Researcher: The target is a septum formation-related domain-containing protein from Micrococcaceae, possibly a single domain of it: MEAKNYQLGDCFADFDSNAIKSKVVDCTTDHSAQLGAIFRYKADDTFPGATALRDKGREICRDLVLNEASTKYALLQQNVYPSATSWDNGDRRVDCFIVVNSGNTLKESVLQK

The starting binder is a nanobody, numbered sequentially along its chain: QVQLQESGGGLVQAGGSLRLSCVASGRIDDSDQMVWFRQAPGKERKFVAAIRGRSTIYAESVKGRFTISRDNAKNTVHLQMNSLKPEDTAVYYCHSRDFQRAAQYWGKGTQVTVSS

Where does it sit?

Modeller: Mainly along target residues C61 to Q77, which run through helix, loop and strand. All structures and binding effects here are computed, not measured.

Researcher: Does R to Q at position 97, in the binder's CDR3, give better affinity?

Modeller: Yes, better predicted affinity, so this becomes the running best. Glutamine keeps arginine's hydrogen bonds to the backbone of target S70 and Y73, but loses its packing and its bond to the S70 side chain. The pose shifts and binder Q33 bonds to that serine instead, so the benefit may come from reseating the binder.

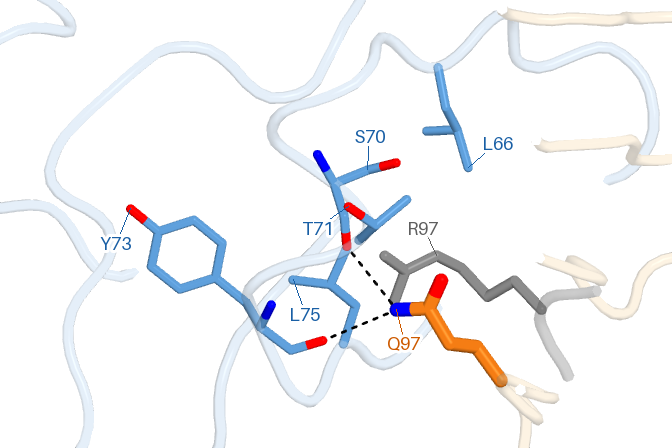
R to Q at position 97 beside target S70 and Y73, with the old side chain gray, the new orange and target residues blue. Here and below, any dashes link polar atoms that lie close in one sampled model; the discussion ignores those that don't recur across predictions.

Researcher: Sort Q to N at position 97: stronger, weaker or no change?

Modeller: Weaker, as predicted. Asparagine keeps the backbone bond to target Y73 but loses S70, plausibly because it is one carbon shorter.

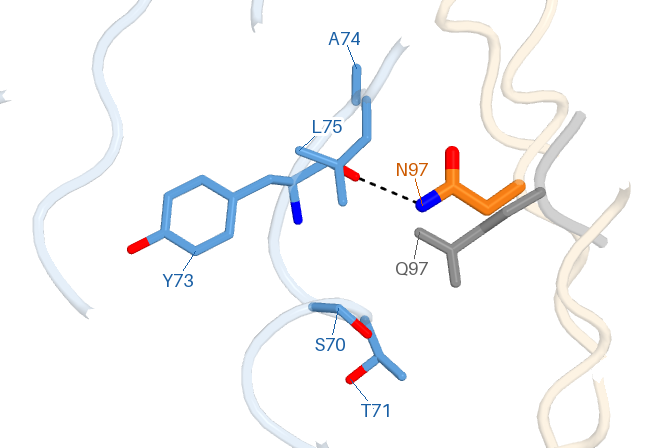
Q to N at position 97 beside target S70 and Y73.

Researcher: Are R to V at position 52, I to R at 57 and Q to Y at 104 good or bad news?

Modeller: Very bad news for predicted binding. Beforehand, CDR2's R52 hydrogen-bonds to target C61, L64 and Q77, binder I57 lies against target N67 and E68, and binder Q104 meets target A74. The new design cannot be placed reliably, and no single mutation can be blamed.

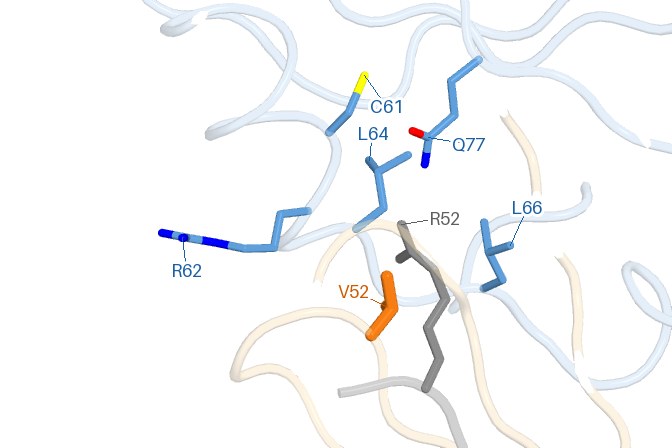
R to V at position 52 beside target C61, L64 and Q77.

Researcher: Do I to A at position 57, F to S at 99 and A to D at 102 improve binding, or are they a liability?

Modeller: They are a large predicted liability, leaving no dependable pose. In the running best, binder F99 and A102 cover target L66 and A74 through Q77. Polar replacements may suit that leucine-rich surface poorly, though trimming binder I57 could also matter.

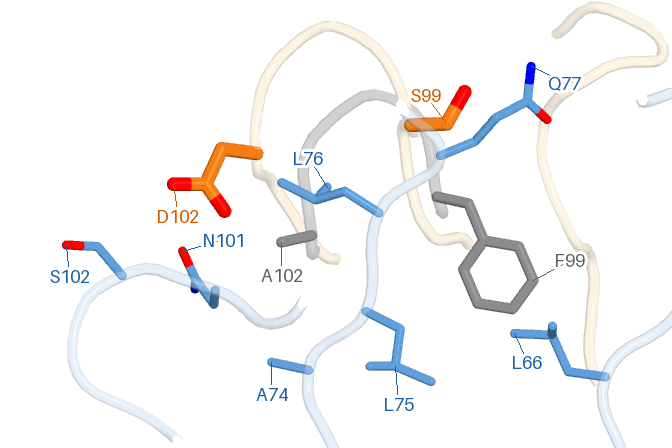
F to S at position 99 and A to D at 102 beside target L66, L75 and L76.

Researcher: Is R to H at position 101 worth it?

Modeller: Not for binding; no change is expected. Either CDR3 side chain only grazes target L76, and arginine stays.

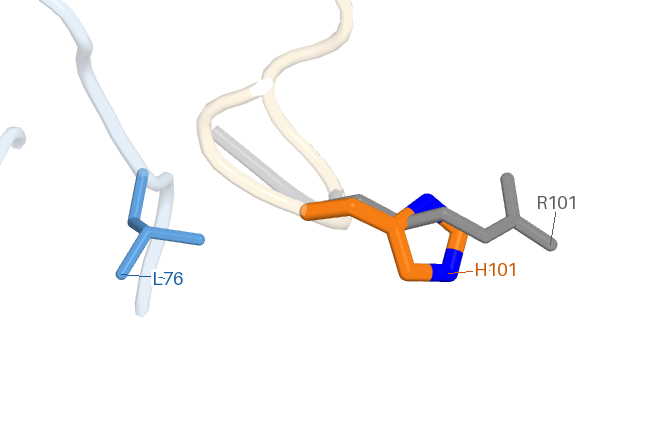
R to H at position 101 beside target L76.

Researcher: Does Q to L at position 33, in CDR1, beat the running best?

Modeller: No, predicted affinity is far poorer. Leucine trades the hydrogen bond to target S70 for packing against L66 and T71, perhaps leaving the serine's hydroxyl without a partner.

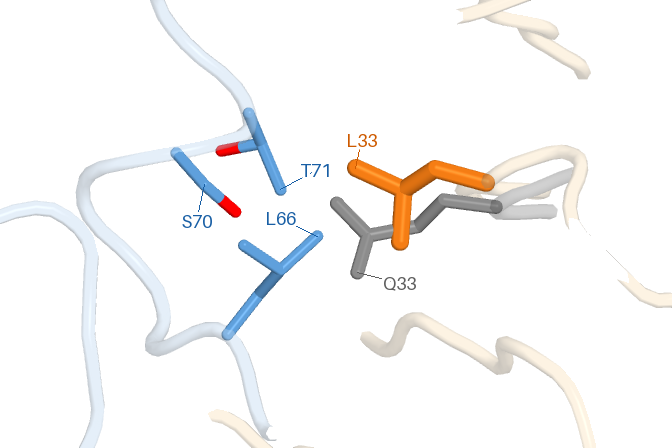
Q to L at position 33 beside target L66, S70 and T71.

Researcher: Where does R to Y at position 52 fall: stronger, weaker or unchanged?

Modeller: Stronger in the prediction, making it the running best. Tyrosine keeps hydrogen bonds to target Q77 and the C61 backbone, loses the one to L64, and adds packing against R62, L64 and L66. A broad ring with a polar tip seems to suit this mixed surface.

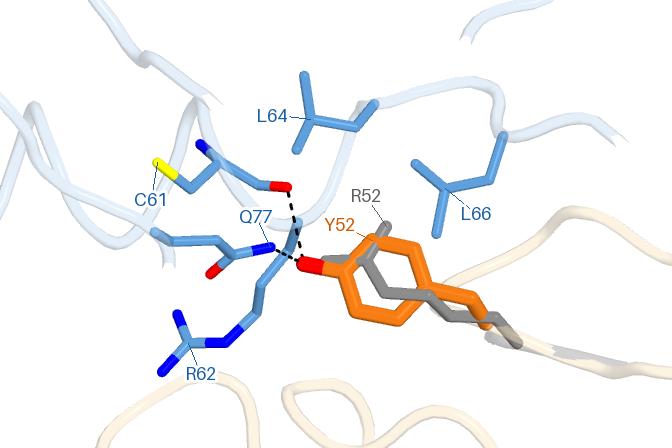
R to Y at position 52 beside target C61, L64, L66 and Q77.

Researcher: With that tyrosine present, is Q to L at position 33 good or bad news?

Modeller: Bad news for modelled binding. Again, nonpolar contact with target L66 and T71 apparently fails to repay the lost bond to S70.

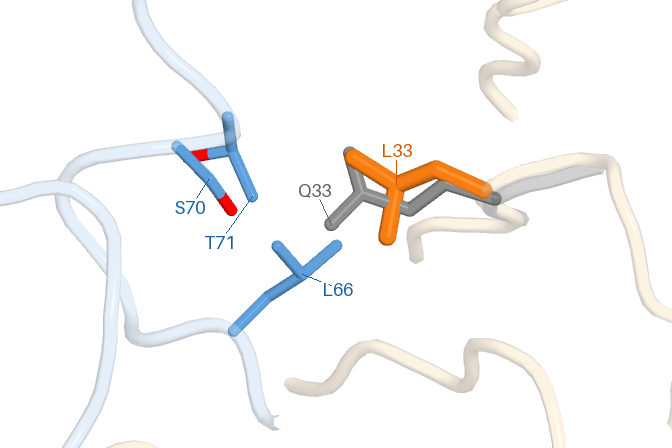
Q to L at position 33 beside target L66, S70 and T71.

Researcher: Do I to V at position 57, F to L at 99 and A to R at 103 help or hurt?

Modeller: They improve predicted binding, and all three carry forward. Valine contacts target E68 instead of N67. Leucine gives up target L66 but keeps the packing against L75 and Q77 and the backbone pairing with Q77. Binder position 103 has no lasting target contact either way. These contacts do not explain the gain or single out a mutation.

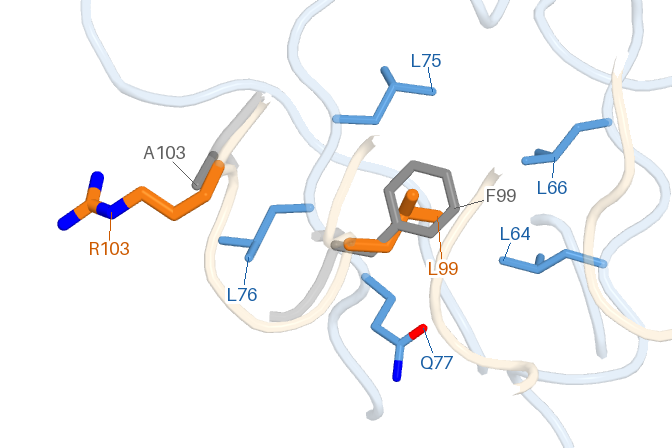
F to L at position 99 and A to R at 103, with target L66, L75 and Q77.

Researcher: Y to L at position 52: worth it?

Modeller: Probably not; binding is predicted to fall sharply. Of tyrosine's contacts, leucine keeps only target L64. Its side chain cannot hydrogen-bond, suggesting that hydrophobicity alone is insufficient here.

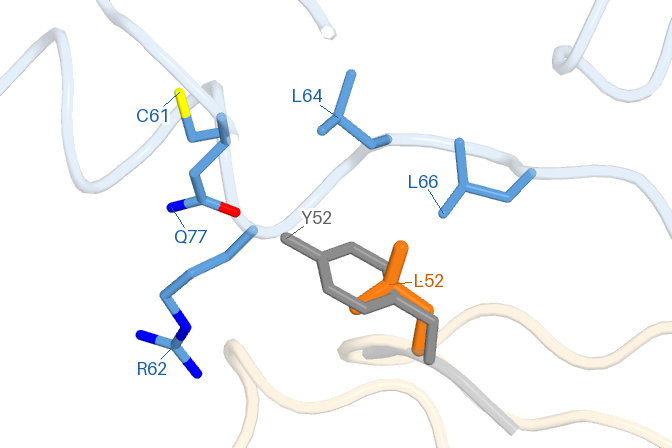
Y to L at position 52 beside target C61, L64 and Q77.

Researcher: Does L to Q at position 99 give better affinity?

Modeller: No, far poorer predicted affinity, with no reliable placement. Leucine rests against target L75 and Q77, as phenylalanine does, so this spot probably needs a nonpolar side chain.

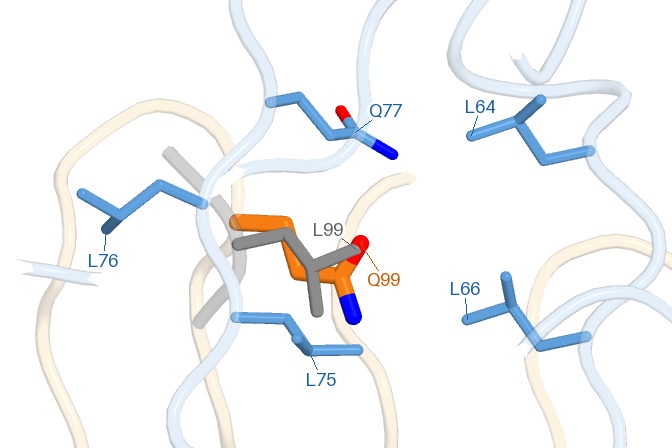
L to Q at position 99 beside target L75 and Q77.

Researcher: Sort Y to H at position 52: stronger, weaker or no change?

Modeller: No change is predicted, so tyrosine stays. Histidine still covers target R62, L64 and L66, and bonds to the L64 backbone instead of C61 and Q77. Another polar ring apparently serves about as well.

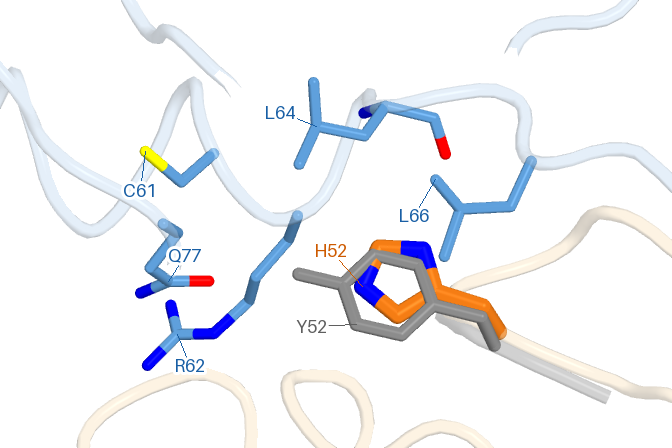
Y to H at position 52 beside target R62, L64 and L66.

Researcher: Is Y to N at position 52 good or bad news?

Modeller: Bad news for predicted binding. Asparagine bonds to the target's L64 backbone and touches L66, but loses tyrosine's other contacts. Having a hydrogen bond may explain why it costs less than leucine.

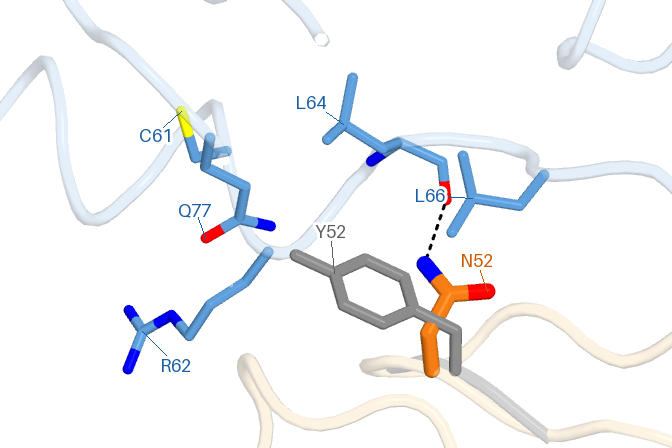
Y to N at position 52 beside target R62, L64 and L66.

Researcher: Are Q to L at position 33, Q to L at 100 and A to G at 102 an improvement or a liability?

Modeller: Neither; the design is predicted to be neutral and is not kept. Binder L33 loses the bond to target S70, binder L100 still meets target Q77, and glycine only brushes target L76, where alanine packs. The CDR3 mutations may offset a cost at position 33, but nothing isolates that.

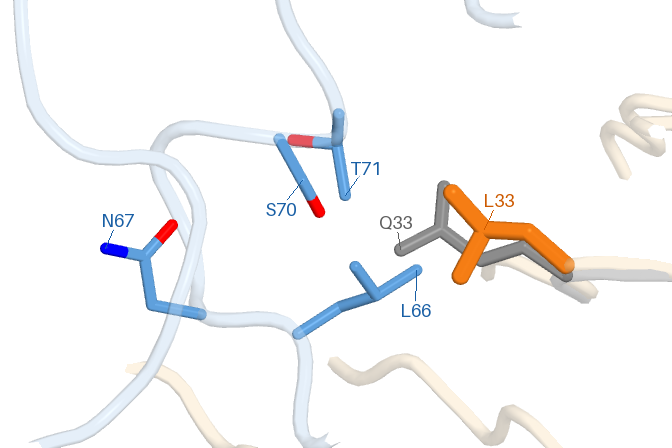
Q to L at position 33 beside target L66 and S70.

Researcher: Is D to Y at position 98 worth making?

Modeller: Probably not; binding is predicted to fall. Both CDR3 residues scarcely reach target L75, so the contacts do not explain it.

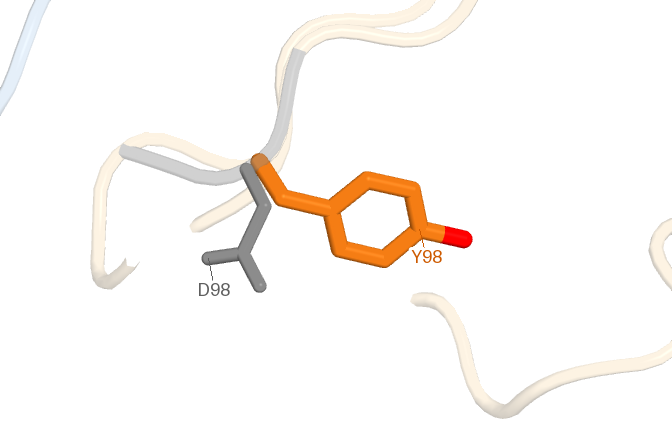
D to Y at position 98, with no target residue close enough to draw.

Researcher: Do Y to R at position 52, T to I at 56 and L to F at 99 give better affinity?

Modeller: No, poorer predicted affinity. Arginine bonds to the target backbone at C61, R62 and L64, and phenylalanine adds target L66 and L76, but binder position 56 loses its backbone bond to target Q112. The pose shifts, and binder Q33 loses target S70. Local gains may be outweighed elsewhere, with no one mutation clearly responsible.

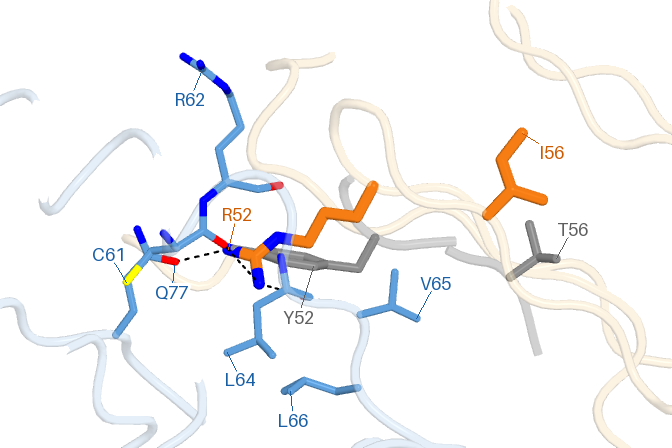
Y to R at position 52 and T to I at 56, with target C61, R62 and L64.

Researcher: And D to E at position 30: stronger, weaker or unchanged?

Modeller: Unchanged in the prediction, so aspartate stays. Either acidic CDR1 residue rests against target R62, and the extra length seems to add nothing.

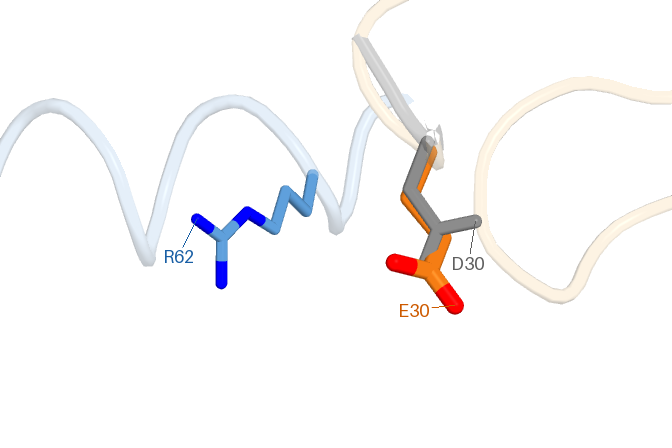
D to E at position 30 beside target R62.

Researcher: Which design is best overall?

Modeller: The one carrying Y52, V57, Q97, L99 and R103, predicted to bind far better than the start: QVQLQESGGGLVQAGGSLRLSCVASGRIDDSDQMVWFRQAPGKERKFVAAIYGRSTVYAESVKGRFTISRDNAKNTVHLQMNSLKPEDTAVYYCHSQDLQRARQYWGKGTQVTVSS

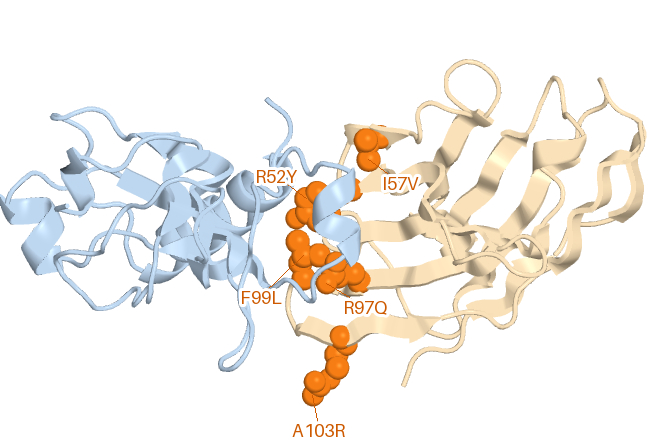
The final complex, with the target pale blue, the binder pale orange and side chains that differ from the start as orange spheres.

Researcher: What does this target want from a binder?

Modeller: The predictions favor a hydrogen-bonding ring, tyrosine or histidine, at binder position 52, against target R62, L64 and L66. At binder 97 they prefer glutamine, reaching the target backbone around Y73, over arginine or asparagine. They favor a hydrophobic residue at binder 99, beside target L75 and Q77, and generally glutamine at binder 33, bonding to target S70. On the binder, they argue against leucine or asparagine at 52, glutamine at 99, tyrosine at 98, and leucine introduced alone at 33.